The binder covers a helical surface of the bacterial RNA polymerase sigma factor SigV, where valine, leucine and tyrosine side chains form a hydrophobic patch beside a glutamine and acidic residues.

Target sequence: MIMNVYLVYQKYNKDFVSFAKSITYNEDRAVDLVQDTYVAALEREEIFANMNEYQIKGWFFTTIKNKNIDNIRKQAKLTYLENDEIFEGYGDFEESAVIRILLEKLPPNNRRVLLLKYKMSLNSSEIGKILGISPSTVRSRLSASLKILKNRLWEE

Starting nanobody, numbered sequentially along the chain: QVQLVESGGGSVQAGGSLRLSCAASGNTSSLKGMGWFRQGPGKEREGVASIIRSIGMTYYTDSVKGRFTISQDNAKNTIYLQMNSLKPEDTAMYFCAGLEGYTRRMLNPEEYDYWGRGTQVTVSS

Here is the predicted structure of the unmutated complex.
Amino acid sequence: MIMNVYLVYQKYNKDFVSFAKSITYNEDRAVDLVQDTYVAALEREEIFANMNEYQIKGWFFTTIKNKNIDNIRKQAKLTYLENDEIFEGYGDFEESAVIRILLEKLPPNNRRVLLLKYKMSLNSSEIGKILGISPSTVRSRLSASLKILKNRLWEE
Amino acid sequence: QVQLVESGGGSVQAGGSLRLSCAASGNTSSLKGMGWFRQGPGKEREGVASIIRSIGMTYYTDSVKGRFTISQDNAKNTIYLQMNSLKPEDTAMYFCAGLEGYTRRMLNPEEYDYWGRGTQVTVSS
């Protein structure tokens, strides 16, 4: 069977939307992200000619992730230039009350780094550029944040 | 070259239903997308619903979600718009449009290459 974008859509669309929800924390943005990925795939469908099913799925997950990272970088650049509004732009994320309570116990700078790392899938160099700090400082804040969260979970 | 012919317009009372059809002819293999657009009195043309023909993925403007359904029959090179729960604000000239490329902006009239002449839909209160 020759895999094409139609068959990928029919078989895996729910998986792609679920993945996009997990990295955007917003259903509308997740749907838009997946739709943009299908358009990109249709524009370049020839790239799939020599790919098996797993390679095509991988291309979709990677492309969804990369487009989300690009969106975050664009939004974070605007937020960095216009004060510290990055969390206001992402404040409409749905998250459990437990996760929200744990994040609120972090110092603001540590919470900022943690959210950029794990919710927005950014690396330490990217986070450093957004926050105006070195990658080593980013890694130190990540480590400190994880220690704080570990201590709070252990107490509870 | 592609020609688009709409049909199914008419007058209906609020809460009623209409089904629009658009038949494409000519070099229809070049069409990647098709859609429905509308223009009310004194308003700019706006997207209503569109579809990517190869995969059947659909797009709707917020004001018609849950009430309108776009569908296609690619063997007949035809799209349909089932319009339910019609409101007076749905009154407009409805146009079929065809798109040869791919775009993220499937509801943006500026993206579309071919246009039908339109069919009038009038919803009385």

The binder's CDR2 presents Ile52, Ile55 and Met57 to the patch, while CDR3 reaches the acidic residues with Tyr102 and Arg104. Each candidate is made from and compared with the template, the best design so far. Structures and outcomes alike are computed, so experiments might tell a different story.

The predicted outcome for G33A, relative to the starting template, is a wash. Neither glycine nor alanine at this CDR1 position keeps in contact with the target, and the change is dropped.

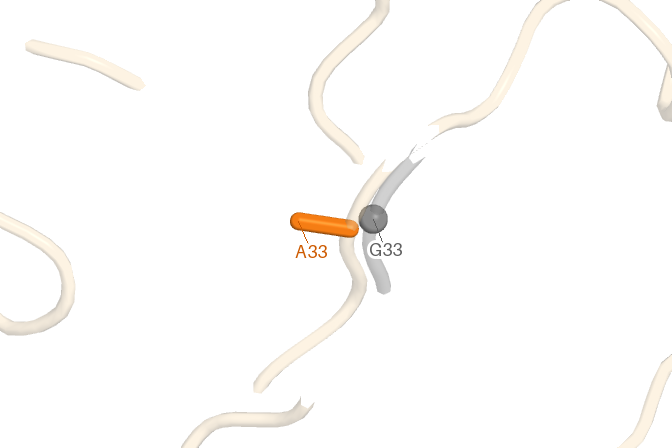
G33A, with no target residue near enough to draw; close-ups show the old side chain in gray, the new in orange and target residues in blue. Dashes in these pictures mark polar contacts in a single prediction; the discussion ignores those that don't recur across predictions.

S54A renders the binder about equally potent in the prediction. Serine and alanine at this CDR2 position both graze the target's Tyr6 and Leu42, so the hydroxyl seems to add little. The template keeps serine.

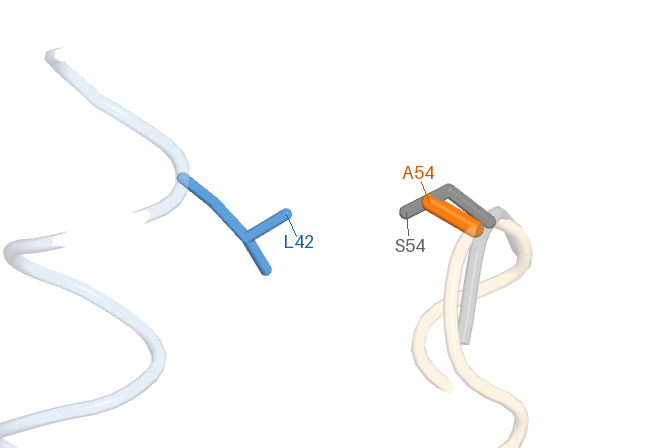
S54A beside target Leu42.

The candidate carrying I55T is predicted to be a far looser binder than the template. Binder Ile55 rests against target Val5, Tyr6 and Leu42, whereas the threonine variant cannot be placed reliably. A smaller side chain with a hydroxyl probably suits this nonpolar spot poorly.

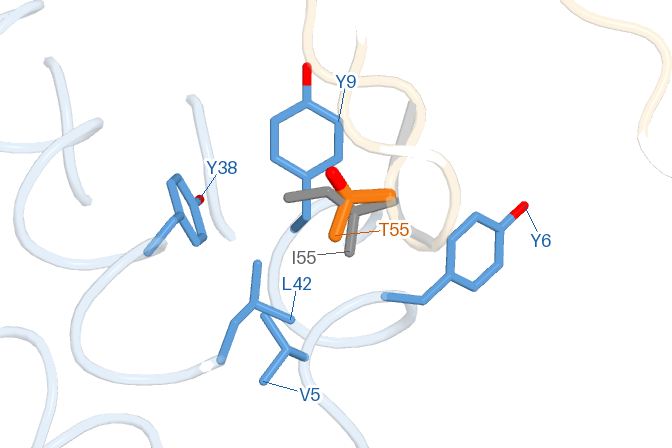
I55T laid onto the template's pose, with target Val5, Tyr6, Tyr9, Tyr38 and Leu42.

Under R104Y, predicted affinity goes down sharply. Binder Arg104 lies against target Asp36 and forms a salt bridge with it. Tyrosine has no positive charge to offer, a plausible cause of the loss, although the candidate's own contacts are uncertain.

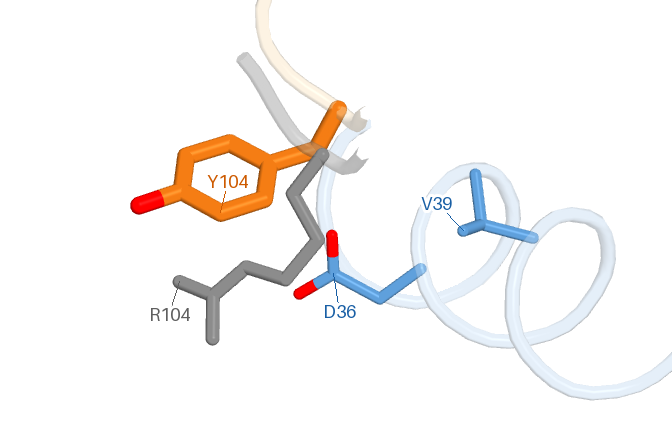
R104Y near target Asp36 and Val39.

Combining T58Y, Y59W and Y102F in the binder weakens modelled binding. In the template, CDR2's Thr58 brushes target Gln35, its neighbour Tyr59 brushes Gln35 and Val39, and binder Tyr102 leans on target Leu42 and Glu43. No dependable arrangement emerges for the candidate. Added bulk in CDR2 or the missing hydroxyl at 102 could be responsible, but their effects cannot be separated.

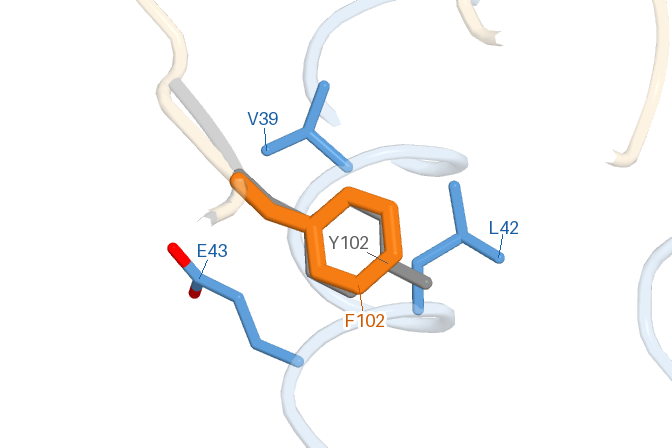
Y102F, one of the combined changes, with target Val39, Leu42 and Glu43.

The computed outcome for Y102K, set against the template, is a large loss. Lysine could in principle pair with target Glu43, but the model finds no convincing way to seat this binder. A flexible, charged chain may be a poor substitute for a ring lying against Leu42 and Glu43.

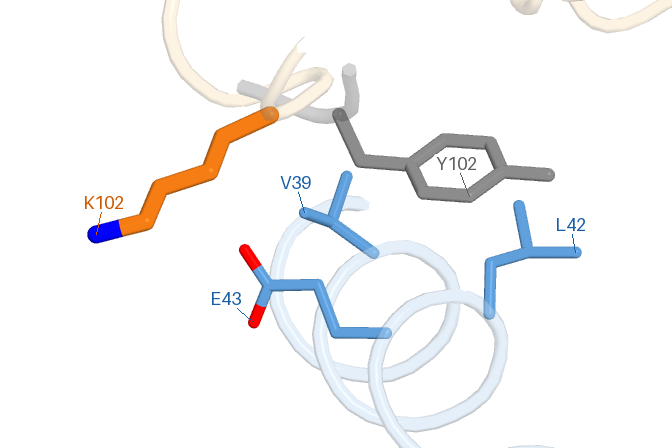
Y102K laid onto the template's pose, with target Val39, Leu42 and Glu43.

S54F is predicted to render the binder much less potent. The original serine only skims target Tyr6 and Leu42, and with phenylalanine the binder's placement becomes unclear. Since alanine is tolerated, the likely problem is a lack of room for the ring.

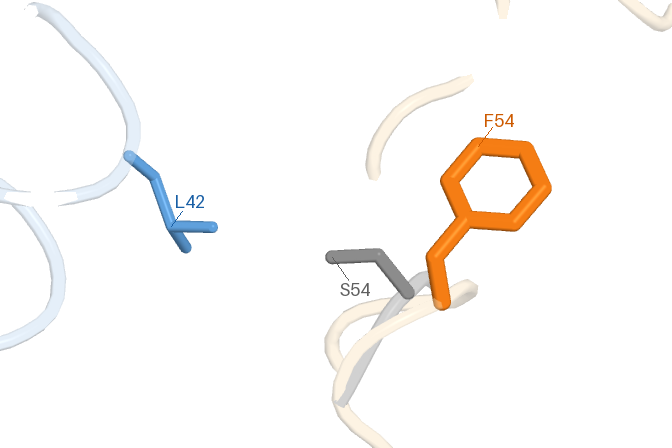
S54F beside target Leu42.

With I55M, the resulting binder is modelled as far looser than the template, and no trustworthy contacts replace those of isoleucine with target Val5, Tyr6 and Leu42. Methionine is also hydrophobic and similar in size, which suggests that isoleucine's branched shape matters too.

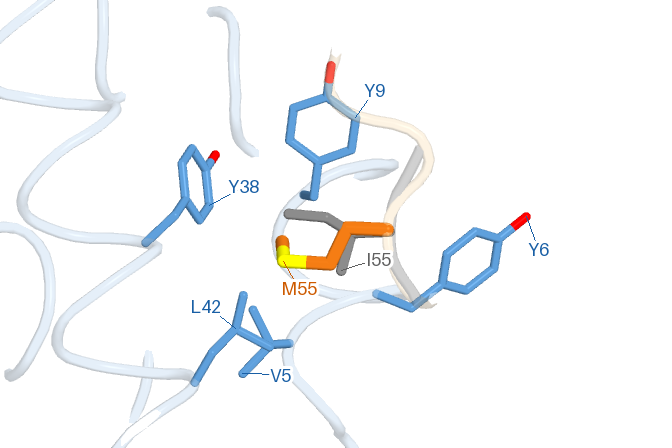
I55M laid onto the template's pose, among target Val5, Tyr6, Tyr9, Tyr38 and Leu42.

Under I52L, computed affinity holds roughly steady. Binder Ile52 sits against target Leu42, while leucine touches both Val39 and Leu42 lightly. Close packing from this position appears dispensable, and the template stays as it is.

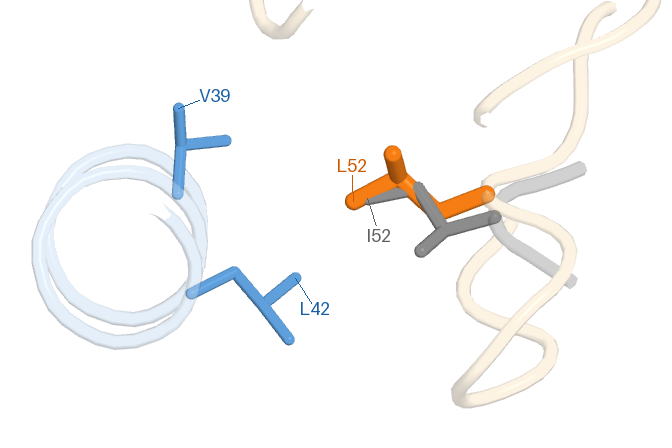
I52L with target Val39 and Leu42.

I55V in the binder greatly weakens predicted binding. Valine keeps isoleucine's branching but is one carbon smaller, and the candidate has no well-defined position on the target. Taken with threonine and methionine, this suggests that the site at target Val5, Tyr6 and Leu42 needs reach, shape and hydrophobicity together.

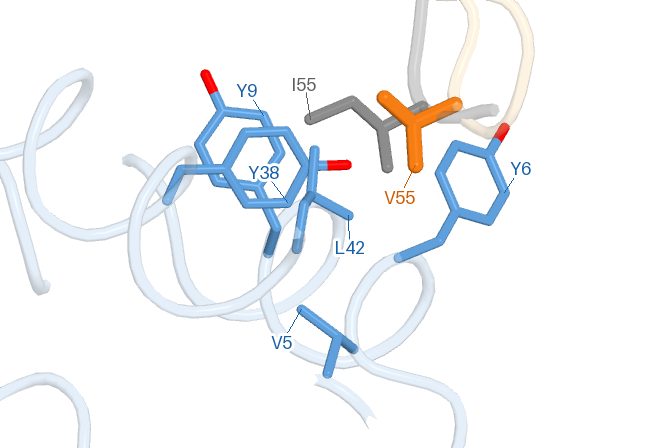
I55V among target Val5, Tyr6, Tyr9, Tyr38 and Leu42.

The predicted outcome for S54A, G101R and M106F together is a gain over the template. Binder Ala54 grazes target Tyr6 and Leu42 as serine does, and CDR3 position 101 makes no lasting contact before or after. Also in CDR3, Phe106 just reaches target Val39, where methionine has no stable contact. That nonpolar touch may help, but no single change can take the credit, and S54A alone is about neutral. All three enter the template.

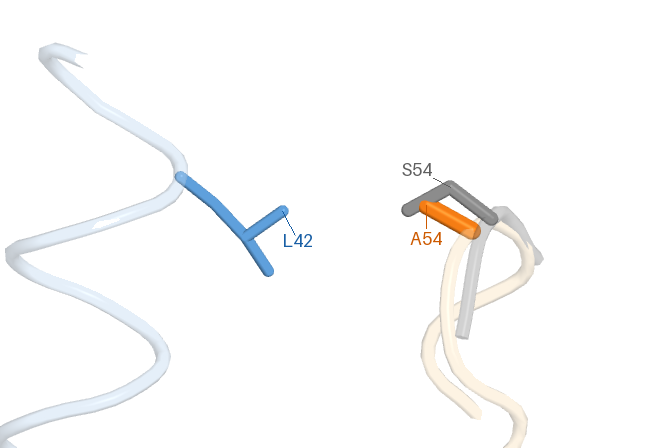
S54A, one of the combined changes, beside target Leu42.

Y102L renders the binder far less potent in the model. Tyrosine's fit against target Leu42 and Glu43 gives way to an unresolved interface. Since leucine fares poorly as lysine does, hydrophobicity alone seems unable to replace the flat ring and its hydroxyl.

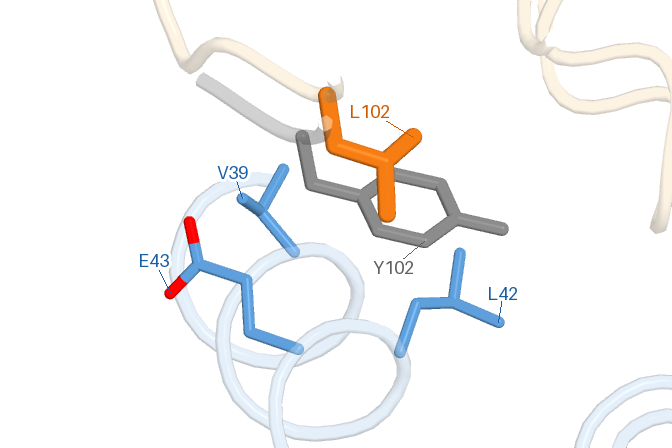
Y102L with target Val39, Leu42 and Glu43.

G33A is evaluated on the current template, and the result is a tighter predicted binder. Position 33 still has no persistent contact with the target, but binder Phe106 now settles against target Val39. Alanine may act indirectly by supporting the loops, and its earlier neutral result suggests that the benefit depends on the surrounding sequence. The change is carried forward.

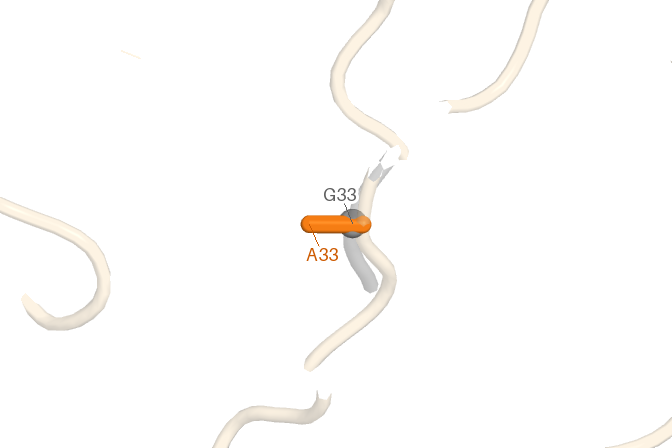
G33A, with no target residue close enough to be shown.

Under M57R, expected affinity falls steeply. Binder Met57 nestles against target Tyr9, Gln35 and Tyr38, while the arginine variant yields no reliable complex. Methionine's flexible, sulfur-containing chain suits aromatic neighbours, and burying a larger, charged group among them is probably costly.

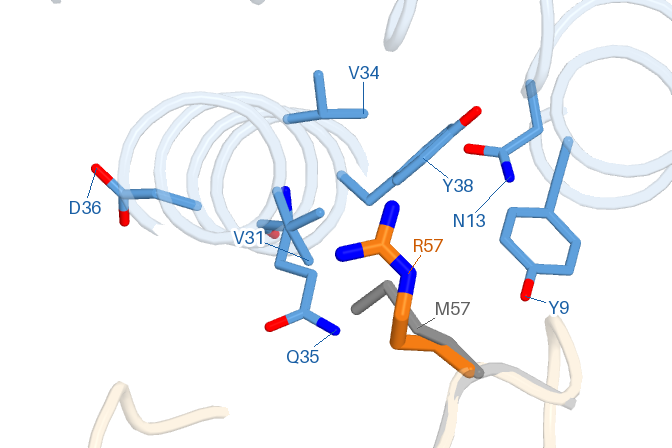
M57R laid onto the template's pose, with target residues including Tyr9, Gln35, Asp36 and Tyr38.

Y102D in the binder severely weakens computed binding. Aspartate removes the ring that meets target Leu42 and Glu43, and the binding geometry is left in doubt. Repulsion from Glu43 may contribute, but loss of the tyrosine itself is what this candidate shares with the lysine and leucine variants.

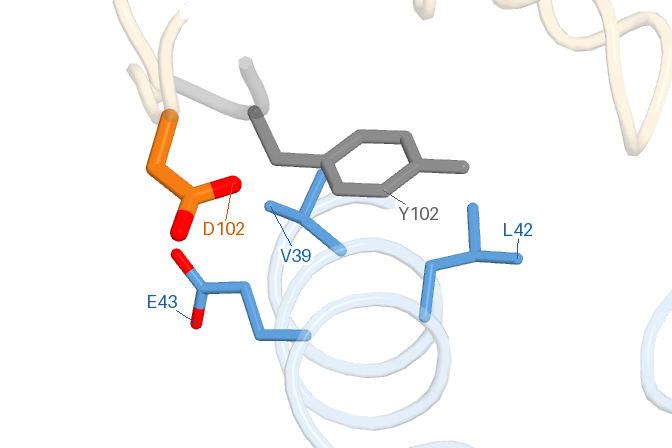
Y102D laid onto the template's pose, with target Val39, Leu42 and Glu43.

The modelled outcome for I52V, compared with the template, is a gain. Binder Ile52 by now only brushes target Val39 and Leu42, and valine keeps just a light touch on Leu42. Elsewhere, binder Arg104 loses its salt bridge to target Asp36. These contacts do not explain the improvement. Val52 joins the template.

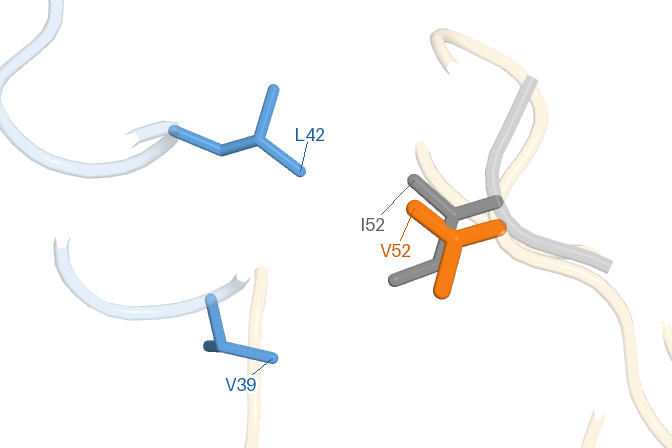
I52V with target Val39 and Leu42.

T103Y is expected to render the binder far less potent. Threonine and tyrosine at this CDR3 position both make only glancing contact with target Val39, so the contacts offer no explanation. The larger ring might disturb the loop between binder Tyr102 and Arg104, and the template keeps threonine.

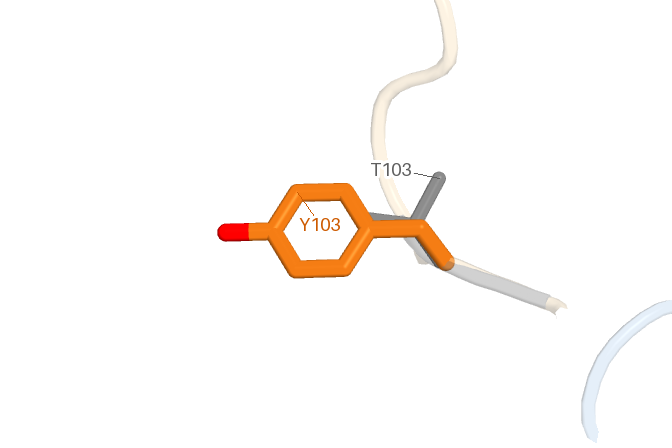
T103Y, with no target residue near enough to draw.

The best design overall carries G33A, I52V, S54A, G101R and M106F. It is predicted to bind far better than the starting nanobody, and its interface is modelled with confidence.

Final sequence: QVQLVESGGGSVQAGGSLRLSCAASGNTSSLKAMGWFRQGPGKEREGVASIVRAIGMTYYTDSVKGRFTISQDNAKNTIYLQMNSLKPEDTAMYFCAGLERYTRRFLNPEEYDYWGRGTQVTVSS

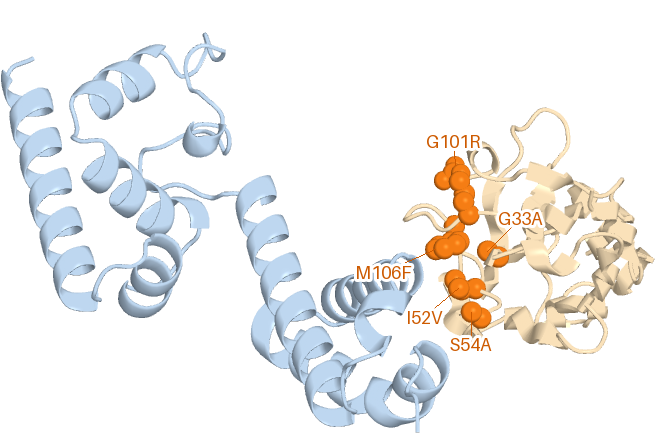
The whole final complex, with the target in pale blue, the binder in pale orange and side chains that differ from the start as orange spheres.

The predictions favor a binder that fits SigV's hydrophobic patch closely. In the final complex, binder Ile55 fills the site formed by target Val5, Tyr6, Tyr9, Tyr38 and Leu42, and binder Met57 lies against target Tyr9, Gln35 and Tyr38. Gln35 also meets binder Tyr59 and shares a backbone hydrogen bond with binder Thr58. In CDR3, the preference is for tyrosine at 102, over target Leu42 and Glu43, and a long, positive arginine at 104. That arginine rests on target Asp36 and Val39 and now forms a salt bridge with Glu43, though it sits near the like charge of target Lys67.

Around this core, the favored binder has compact residues at 33, 52 and 54, and a phenylalanine at 106 against target Val39, whose benefit is not separated from that of Ala54 and Arg101 in the binder. The predictions argue against smaller, polar or unbranched replacements at 55, arginine at 57, nonaromatic residues at 102, tyrosine in place of the charge at 104, and bulky rings at 54 or 103.